How do you cover a greasy helical surface without stranding the charges within it? This site on a barstar family protein poses that problem, with phenylalanine, tryptophan and small nonpolar side chains lying among glutamates. The binder was a nanobody. All structures and binding outcomes here were computed, not measured.

Target: MSSGSAVTVTVDAEDITDADSFHSVFASAFGFPDFYGRNMNAWIDCPTSLDDPDAGMSAVHVRRDESLILDVEHAHGLEQRCPRLFAAMVECAAFVNWRRIEVGLPPVPTLALDG

Starting nanobody: QVQLVETGGGLVQAGGSLRLSCAASGNISKFNILGWYRQAPGKQRELVAAILSYGLTQYADSVQGRFTISRDNAKNAVYLQMNSLTPEDTAVYFCNAKSVNYYNLGYYENYWGQGTQVTVSS

Numbering runs sequentially along each chain, with no antibody scheme. Mutated residues are always the nanobody's, and their contact partners are the target's. Each round was built on the best sequence so far, the working design, and only improvements were kept.

## Round 1

L52H changed a CDR2 leucine touching target Glu91, Cys92 and Phe95, while K98G removed a CDR3 lysine that lay against Trp98 and paired with Glu102. With these, the binder likely ranked below the starting design. His52 kept the leucine's partners but Gly98 had none, so the missing side chain or a more polar position 52 may explain it.

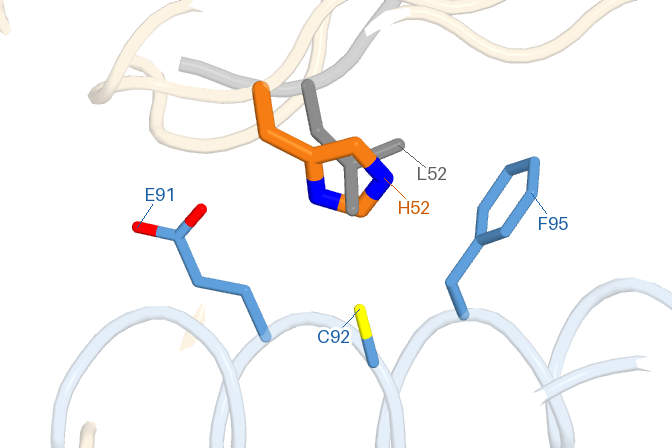
L52H beside target Glu91, Cys92 and Phe95, with the old side chain gray, the new orange and the target blue. Throughout, dashed lines are the polar contacts of just the one model drawn; some don't hold up in repeat predictions, and the text doesn't count them.

## Round 2

L52F enlarged the same leucine, and Y54F removed the hydroxyl from a CDR2 tyrosine touching Arg84 and Ala87. Calculations indicated that the pair favored complex formation, and both were kept. Phe52 retained its partners while Phe54 shifted to Met40, Ala88, Glu91 and Cys92, suggesting that plain aromatic rings suited this largely nonpolar patch.

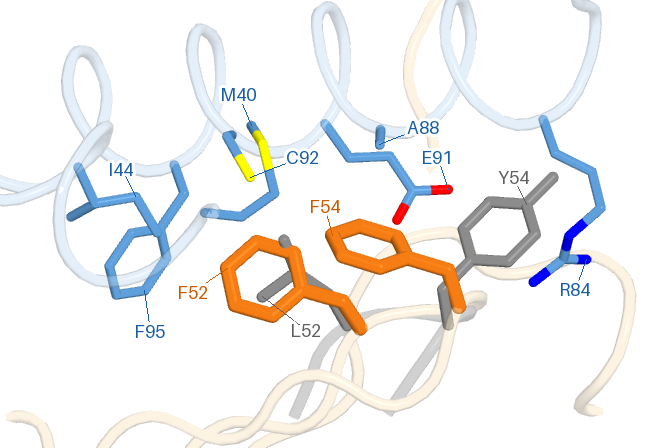
L52F and Y54F near target Met40, Ala88, Cys92 and Phe95.

## Round 3

A50W replaced a CDR2 alanine grazing Phe95. In CDR3, V100L and Y108M changed residues on Trp98, the valine also touching Val90. The predicted effect on binding was a reduction. Trp50 reached Phe95 and Trp98, Leu100 moved to Glu91 and Ala94, and Met108 stayed on Trp98. Nanobody Ile33 lost Phe95, possibly through crowding.

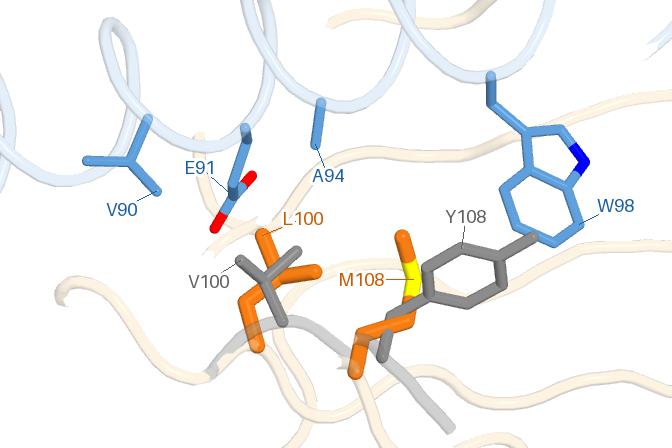
V100L and Y108M near target Val90, Ala94 and Trp98.

## Round 4

Y102V and L105R altered CDR3, where the tyrosine touched Phe86 and Val90, and the leucine Leu111 and Leu113. The variant likely ranked alongside the working design. Val102 met Val90 and Leu113, while Arg105 found no stable partner. The contacts did not explain why that loss was tolerated.

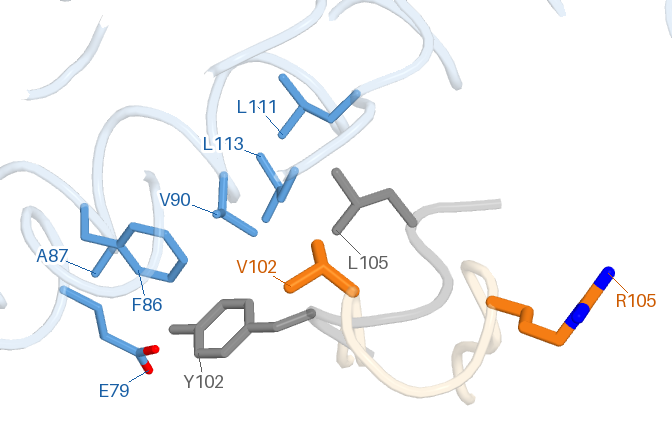
Y102V and L105R near target Phe86, Val90, Leu111 and Leu113.

## Round 5

F52L restored leucine against Glu91, Cys92 and Phe95, and Y108R replaced the tyrosine on Trp98. In the calculations, this disfavored complex formation. Leu52 held the same partners, but Arg108 made no lasting contact. Losing aromatic surface at either position could have been responsible.

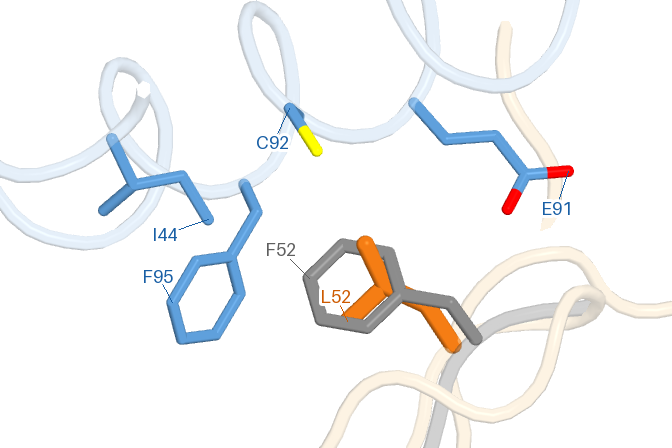
F52L beside target Ile44, Glu91, Cys92 and Phe95.

## Round 6

F52D put an acid in place of the ring beside Glu91, and Y102M replaced the tyrosine on Phe86 and Val90. The effect was a large reduction in predicted binding. No reliable complex emerged, though a carboxylate would plausibly repel Glu91 and resist burial against Phe95.

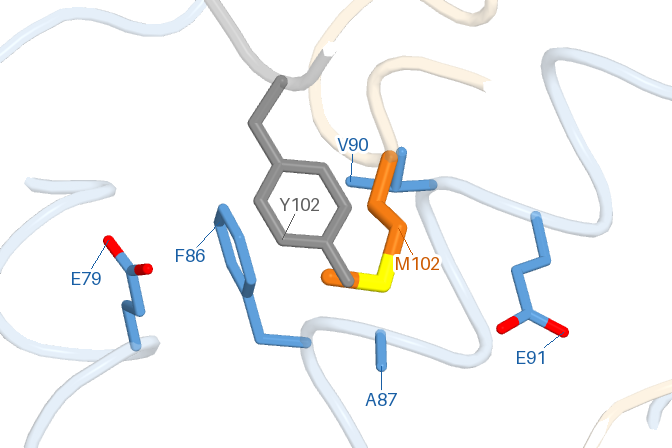
Y102M, overlaid on the earlier design's pose, near target Glu79, Phe86 and Val90.

## Round 7

K98S and Y108Q swapped side chains resting on target Trp98 for smaller polar ones. The binder likely fell below the working design. Ser98 lost contact and Gln108 only brushed Ala94 and Trp98, probably leaving the indole less well covered.

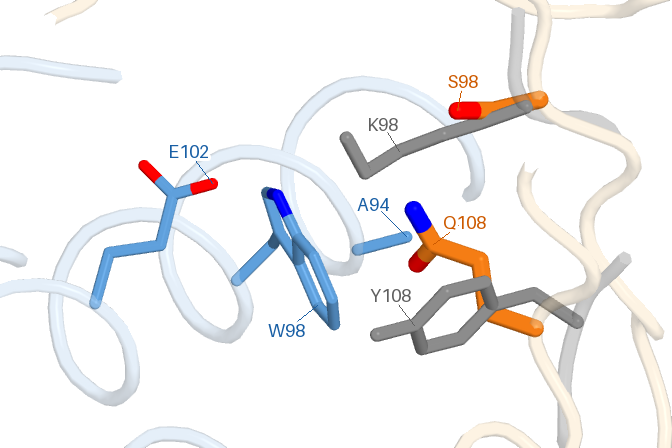
K98S and Y108Q near target Ala94, Trp98 and Glu102.

## Round 8

Y102K replaced the tyrosine on Phe86 and Val90, and L105F the leucine on Leu111 and Leu113. Calculations indicated that this favored the complex, so both were carried forward. Lys102 formed a salt bridge with Glu79 while still touching Phe86, and Phe105 covered Ala93, Ala94, Thr110 and Leu111. Charge pairing, broader packing or both may have helped.

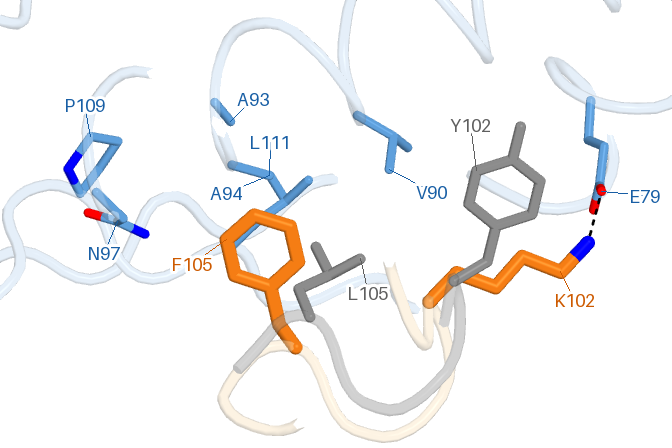
Y102K and L105F near target Glu79, Ala93, Ala94 and Leu111.

## Round 9

S53K changed a CDR2 serine with backbone and side-chain hydrogen bonds to Glu91, S99H a serine grazing Trp98, and F105Y the newly placed ring. Predicted binding dropped sharply. Lys53 scarcely reached Glu91, His99 had no steady partner, and Tyr105 slid toward Val90 and Leu113. The lost hydrogen bonds were a plausible cause.

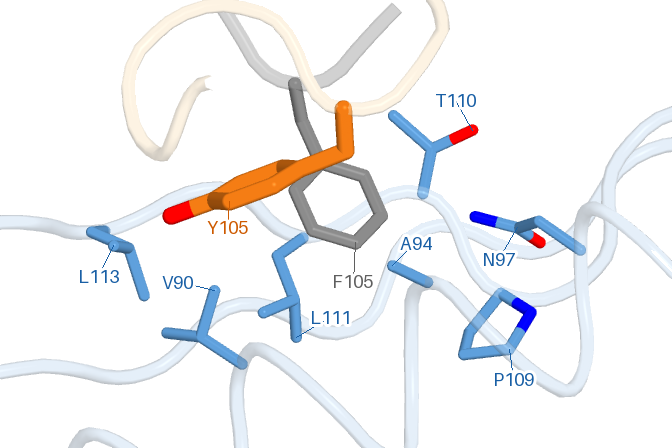
F105Y near target Val90, Ala94, Leu111 and Leu113.

## Round 10

Q58N shortened a CDR2 glutamine that hydrogen-bonded to Asn41 and touched Ile44 and Phe95. V100I enlarged the valine on Val90, Ala94 and Trp98. The binder likely ranked level with the working design. Asn58 kept the bond but lost Ile44, while Ile100 added Glu91, perhaps an even trade.

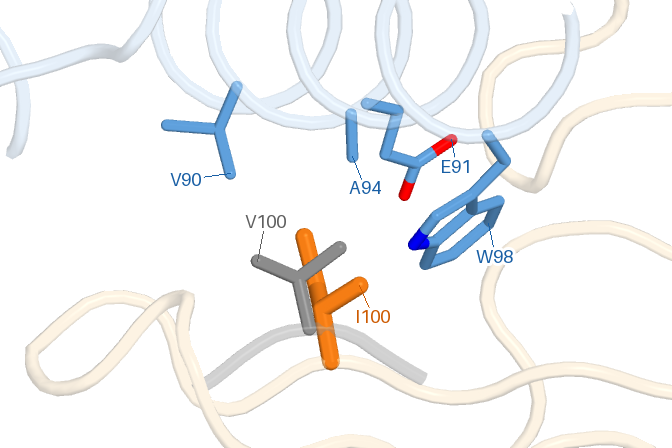
V100I beside target Val90, Glu91, Ala94 and Trp98.

## Round 11

F52I, S53T and Y108D changed the ring on Ile44, Glu91, Cys92 and Phe95, the serine bonded to Glu91, and the tyrosine on Trp98. Together they were calculated to disfavor binding. Ile52 lost Ile44, Thr53 lost the backbone hydrogen bond, and Asp108 left Trp98. Any of these could have mattered.

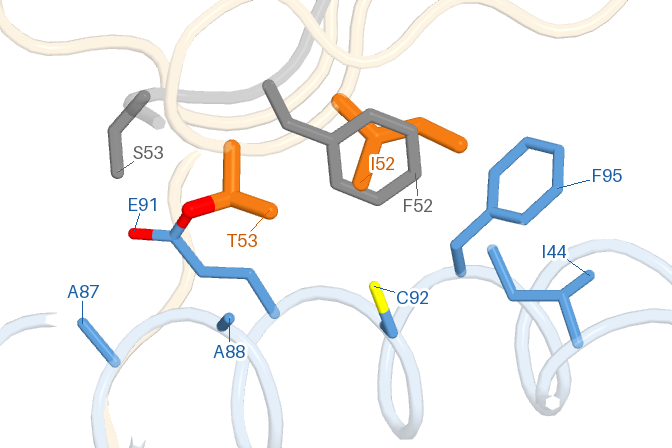
F52I and S53T near target Ile44, Ala88, Glu91 and Phe95.

## Round 12

N32R replaced a CDR1 asparagine hydrogen-bonded to Glu91, and A50M the alanine next to Phe95. The modelled effect was weaker binding. Arg32 touched Glu91 without bonding to it. Met50 reached Phe95 and Trp98, but nanobody Ile33 lost Phe95, as with Trp50, again suggesting crowding.

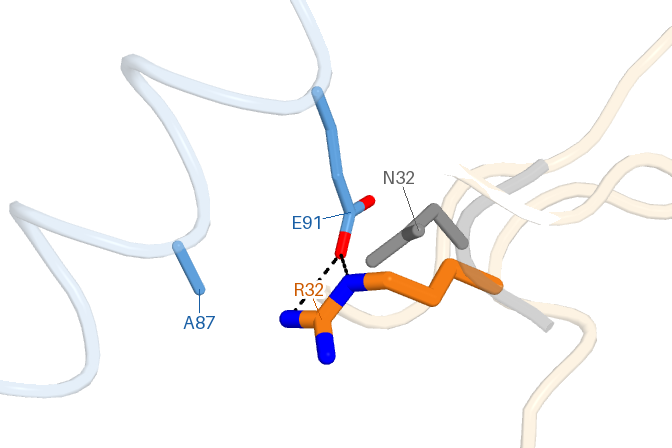
N32R beside target Ala87 and Glu91.

## Round 13

S53H replaced the serine on Glu91, and Y108F the tyrosine on Trp98. The binder likely ranked far below the working design. Phe108 lay against Ala94 and Trp98, while His53 kept only the backbone bond, which cast suspicion on the missing serine hydroxyl. However, nanobody Ile33 and Val100 also lost Trp98.

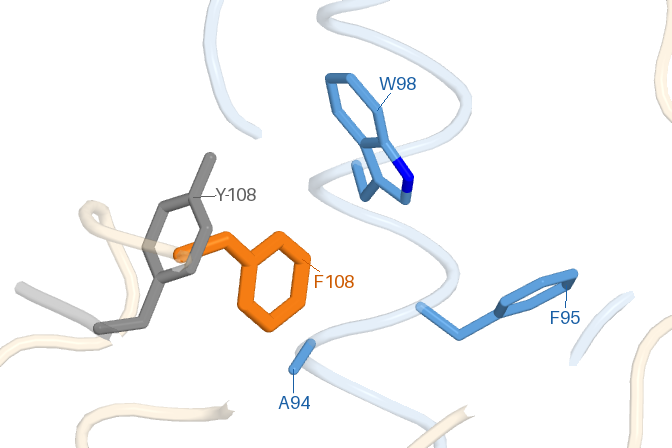
Y108F near target Ala94, Phe95 and Trp98.

## Round 14

F52P, L56M and Y108N altered the ring on the Phe95 patch, a CDR2 leucine on Met40, and the tyrosine on Trp98. Calculations indicated that they strongly disfavored complex formation. The binder could not be placed with confidence, and proline may have distorted CDR2.

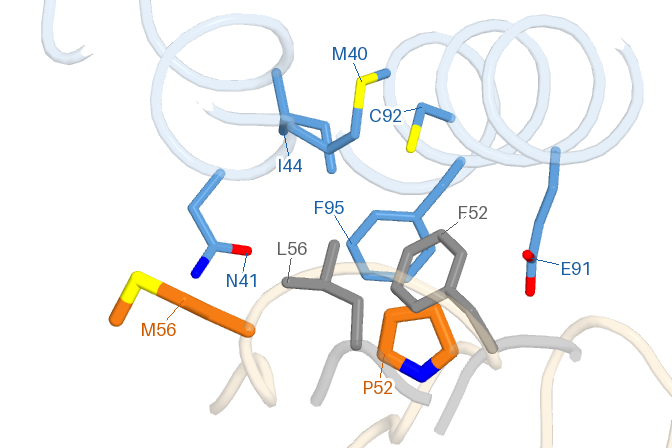
F52P and L56M with target Met40, Ile44, Cys92 and Phe95.

## Round 15

F52V shrank that same ring, T57S changed a threonine skimming Asn41, and F105Y added a hydroxyl to the ring on Ala93, Ala94, Thr110 and Leu111. The predicted reduction in binding was large. There was no trustworthy structure to interpret, but valine may have been too short for the patch at 52.

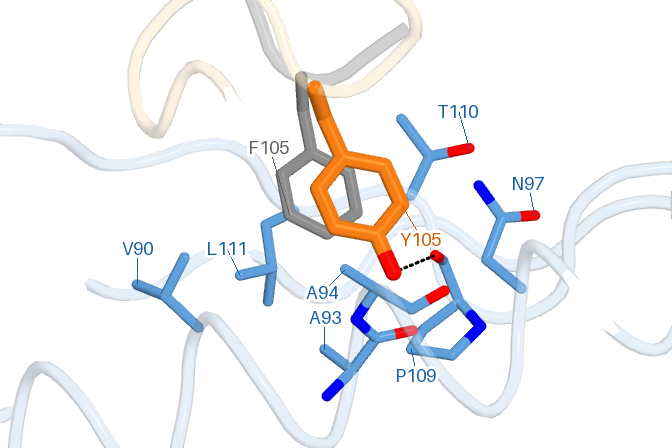
F105Y with target Ala93, Ala94, Thr110 and Leu111.

## Round 16

K98L replaced the lysine on Trp98 and Glu102, F105I the ring over Ala93 and Leu111, and Y108I the tyrosine on Trp98. The binder likely ranked above the working design, and replaced it. Leu98 and Ile108 both touched Trp98, while Ile105 added Pro109 and a backbone hydrogen bond to Asn97. Together, these apparently outweighed the lost salt bridge to Glu102.

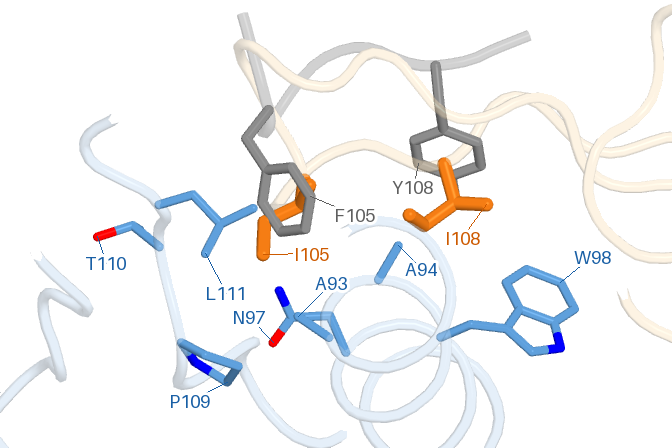
F105I and Y108I near target Ala94, Asn97, Trp98 and Pro109.

## Round 17

L56Y and T57H changed the leucine on Met40 and the threonine near Asn41. The pair was calculated to be neutral toward complex formation. Tyr56 kept Met40 and hydrogen-bonded to the Asn41 backbone, while His57 had no stable contact. The new bond may only have repaid the cost of displacing water.

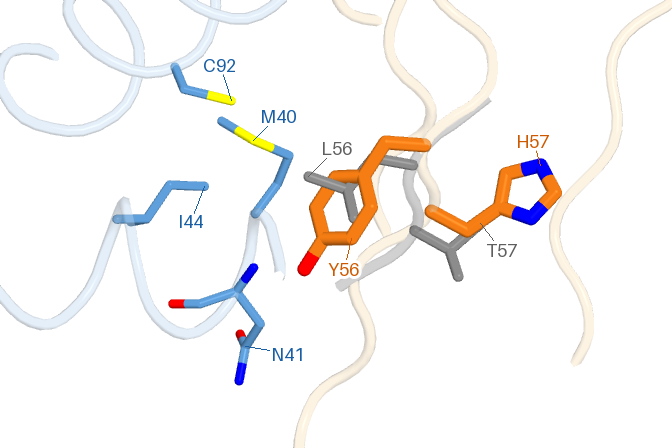
L56Y and T57H near target Met40, Asn41 and Ile44.

## Round 18

S53Y replaced the serine bonded to Glu91, T57I the threonine near Asn41, and Y103K a CDR3 tyrosine brushing His76 and Leu113. The expected effect on binding was a reduction. Ile57 remained marginal, Lys103 had no steady partner, and Tyr53 kept only its backbone bond, again hinting that the serine hydroxyl mattered.

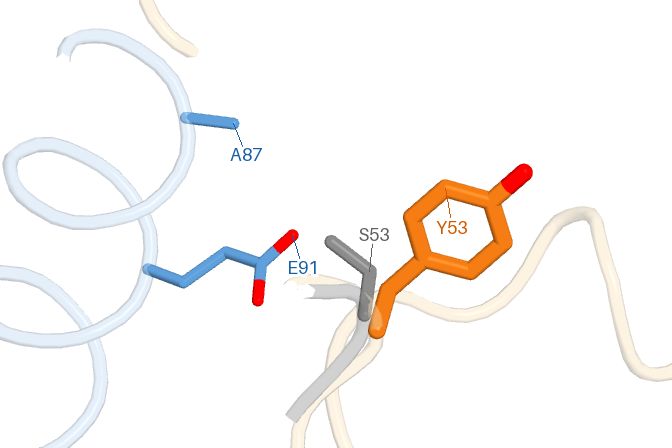
S53Y beside target Ala87 and Glu91.

## Round 19

L56W enlarged the leucine on Met40, and Q58N shortened the glutamine bonded to Asn41. With these, the binder likely ranked above the working design, and both were kept. Trp56 spanned Met40, Asn41, Ile44 and Cys92, and Asn58 preserved the hydrogen bond. The indole may have filled out this patch, with the shorter amide making room.

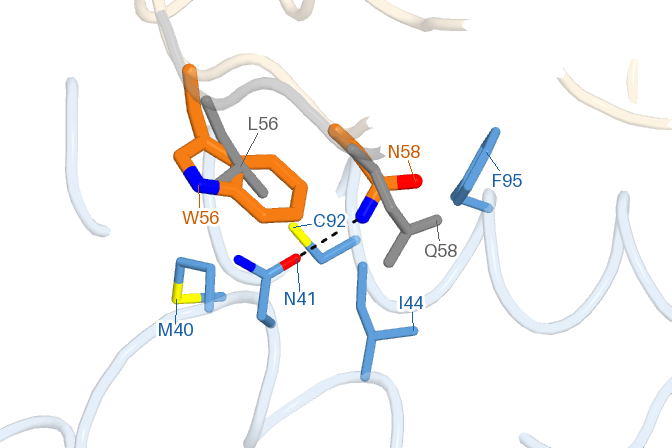
L56W and Q58N near target Met40, Asn41, Ile44 and Cys92.

## What the predictions favored

The round 19 design was the best overall, with predicted binding far better than the start. It carried L52F, Y54F, L56W, Q58N, K98L, Y102K, L105I and Y108I.

Final nanobody: QVQLVETGGGLVQAGGSLRLSCAASGNISKFNILGWYRQAPGKQRELVAAIFSFGWTNYADSVQGRFTISRDNAKNAVYLQMNSLTPEDTAVYFCNALSVNKYNIGYIENYWGQGTQVTVSS

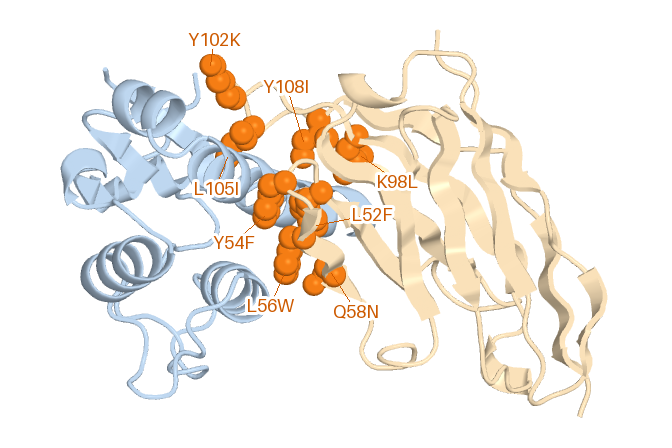
The final complex, with the target pale blue, the nanobody pale orange and the mutated side chains as orange spheres.

Mutations always came in groups, so preferences at single positions are inferences. In CDR2, the predictions favored aromatics at 52, 54 and 56 over the target surface around Met40, Cys92 and Phe95, with an amide at 58 for Asn41. Target Glu91 was best served by the small hydrogen-bond donors Asn32 and Ser53. In CDR3, they favored aliphatic side chains at 98 and 108 against target Trp98, isoleucine at 105 between helix and strand, and lysine at 102 reaching Glu79.

They argued against bulk at nanobody position 50, replacing Phe52 or Ser53, tiny residues at 98, tyrosine at 105, and charges or amides at 108.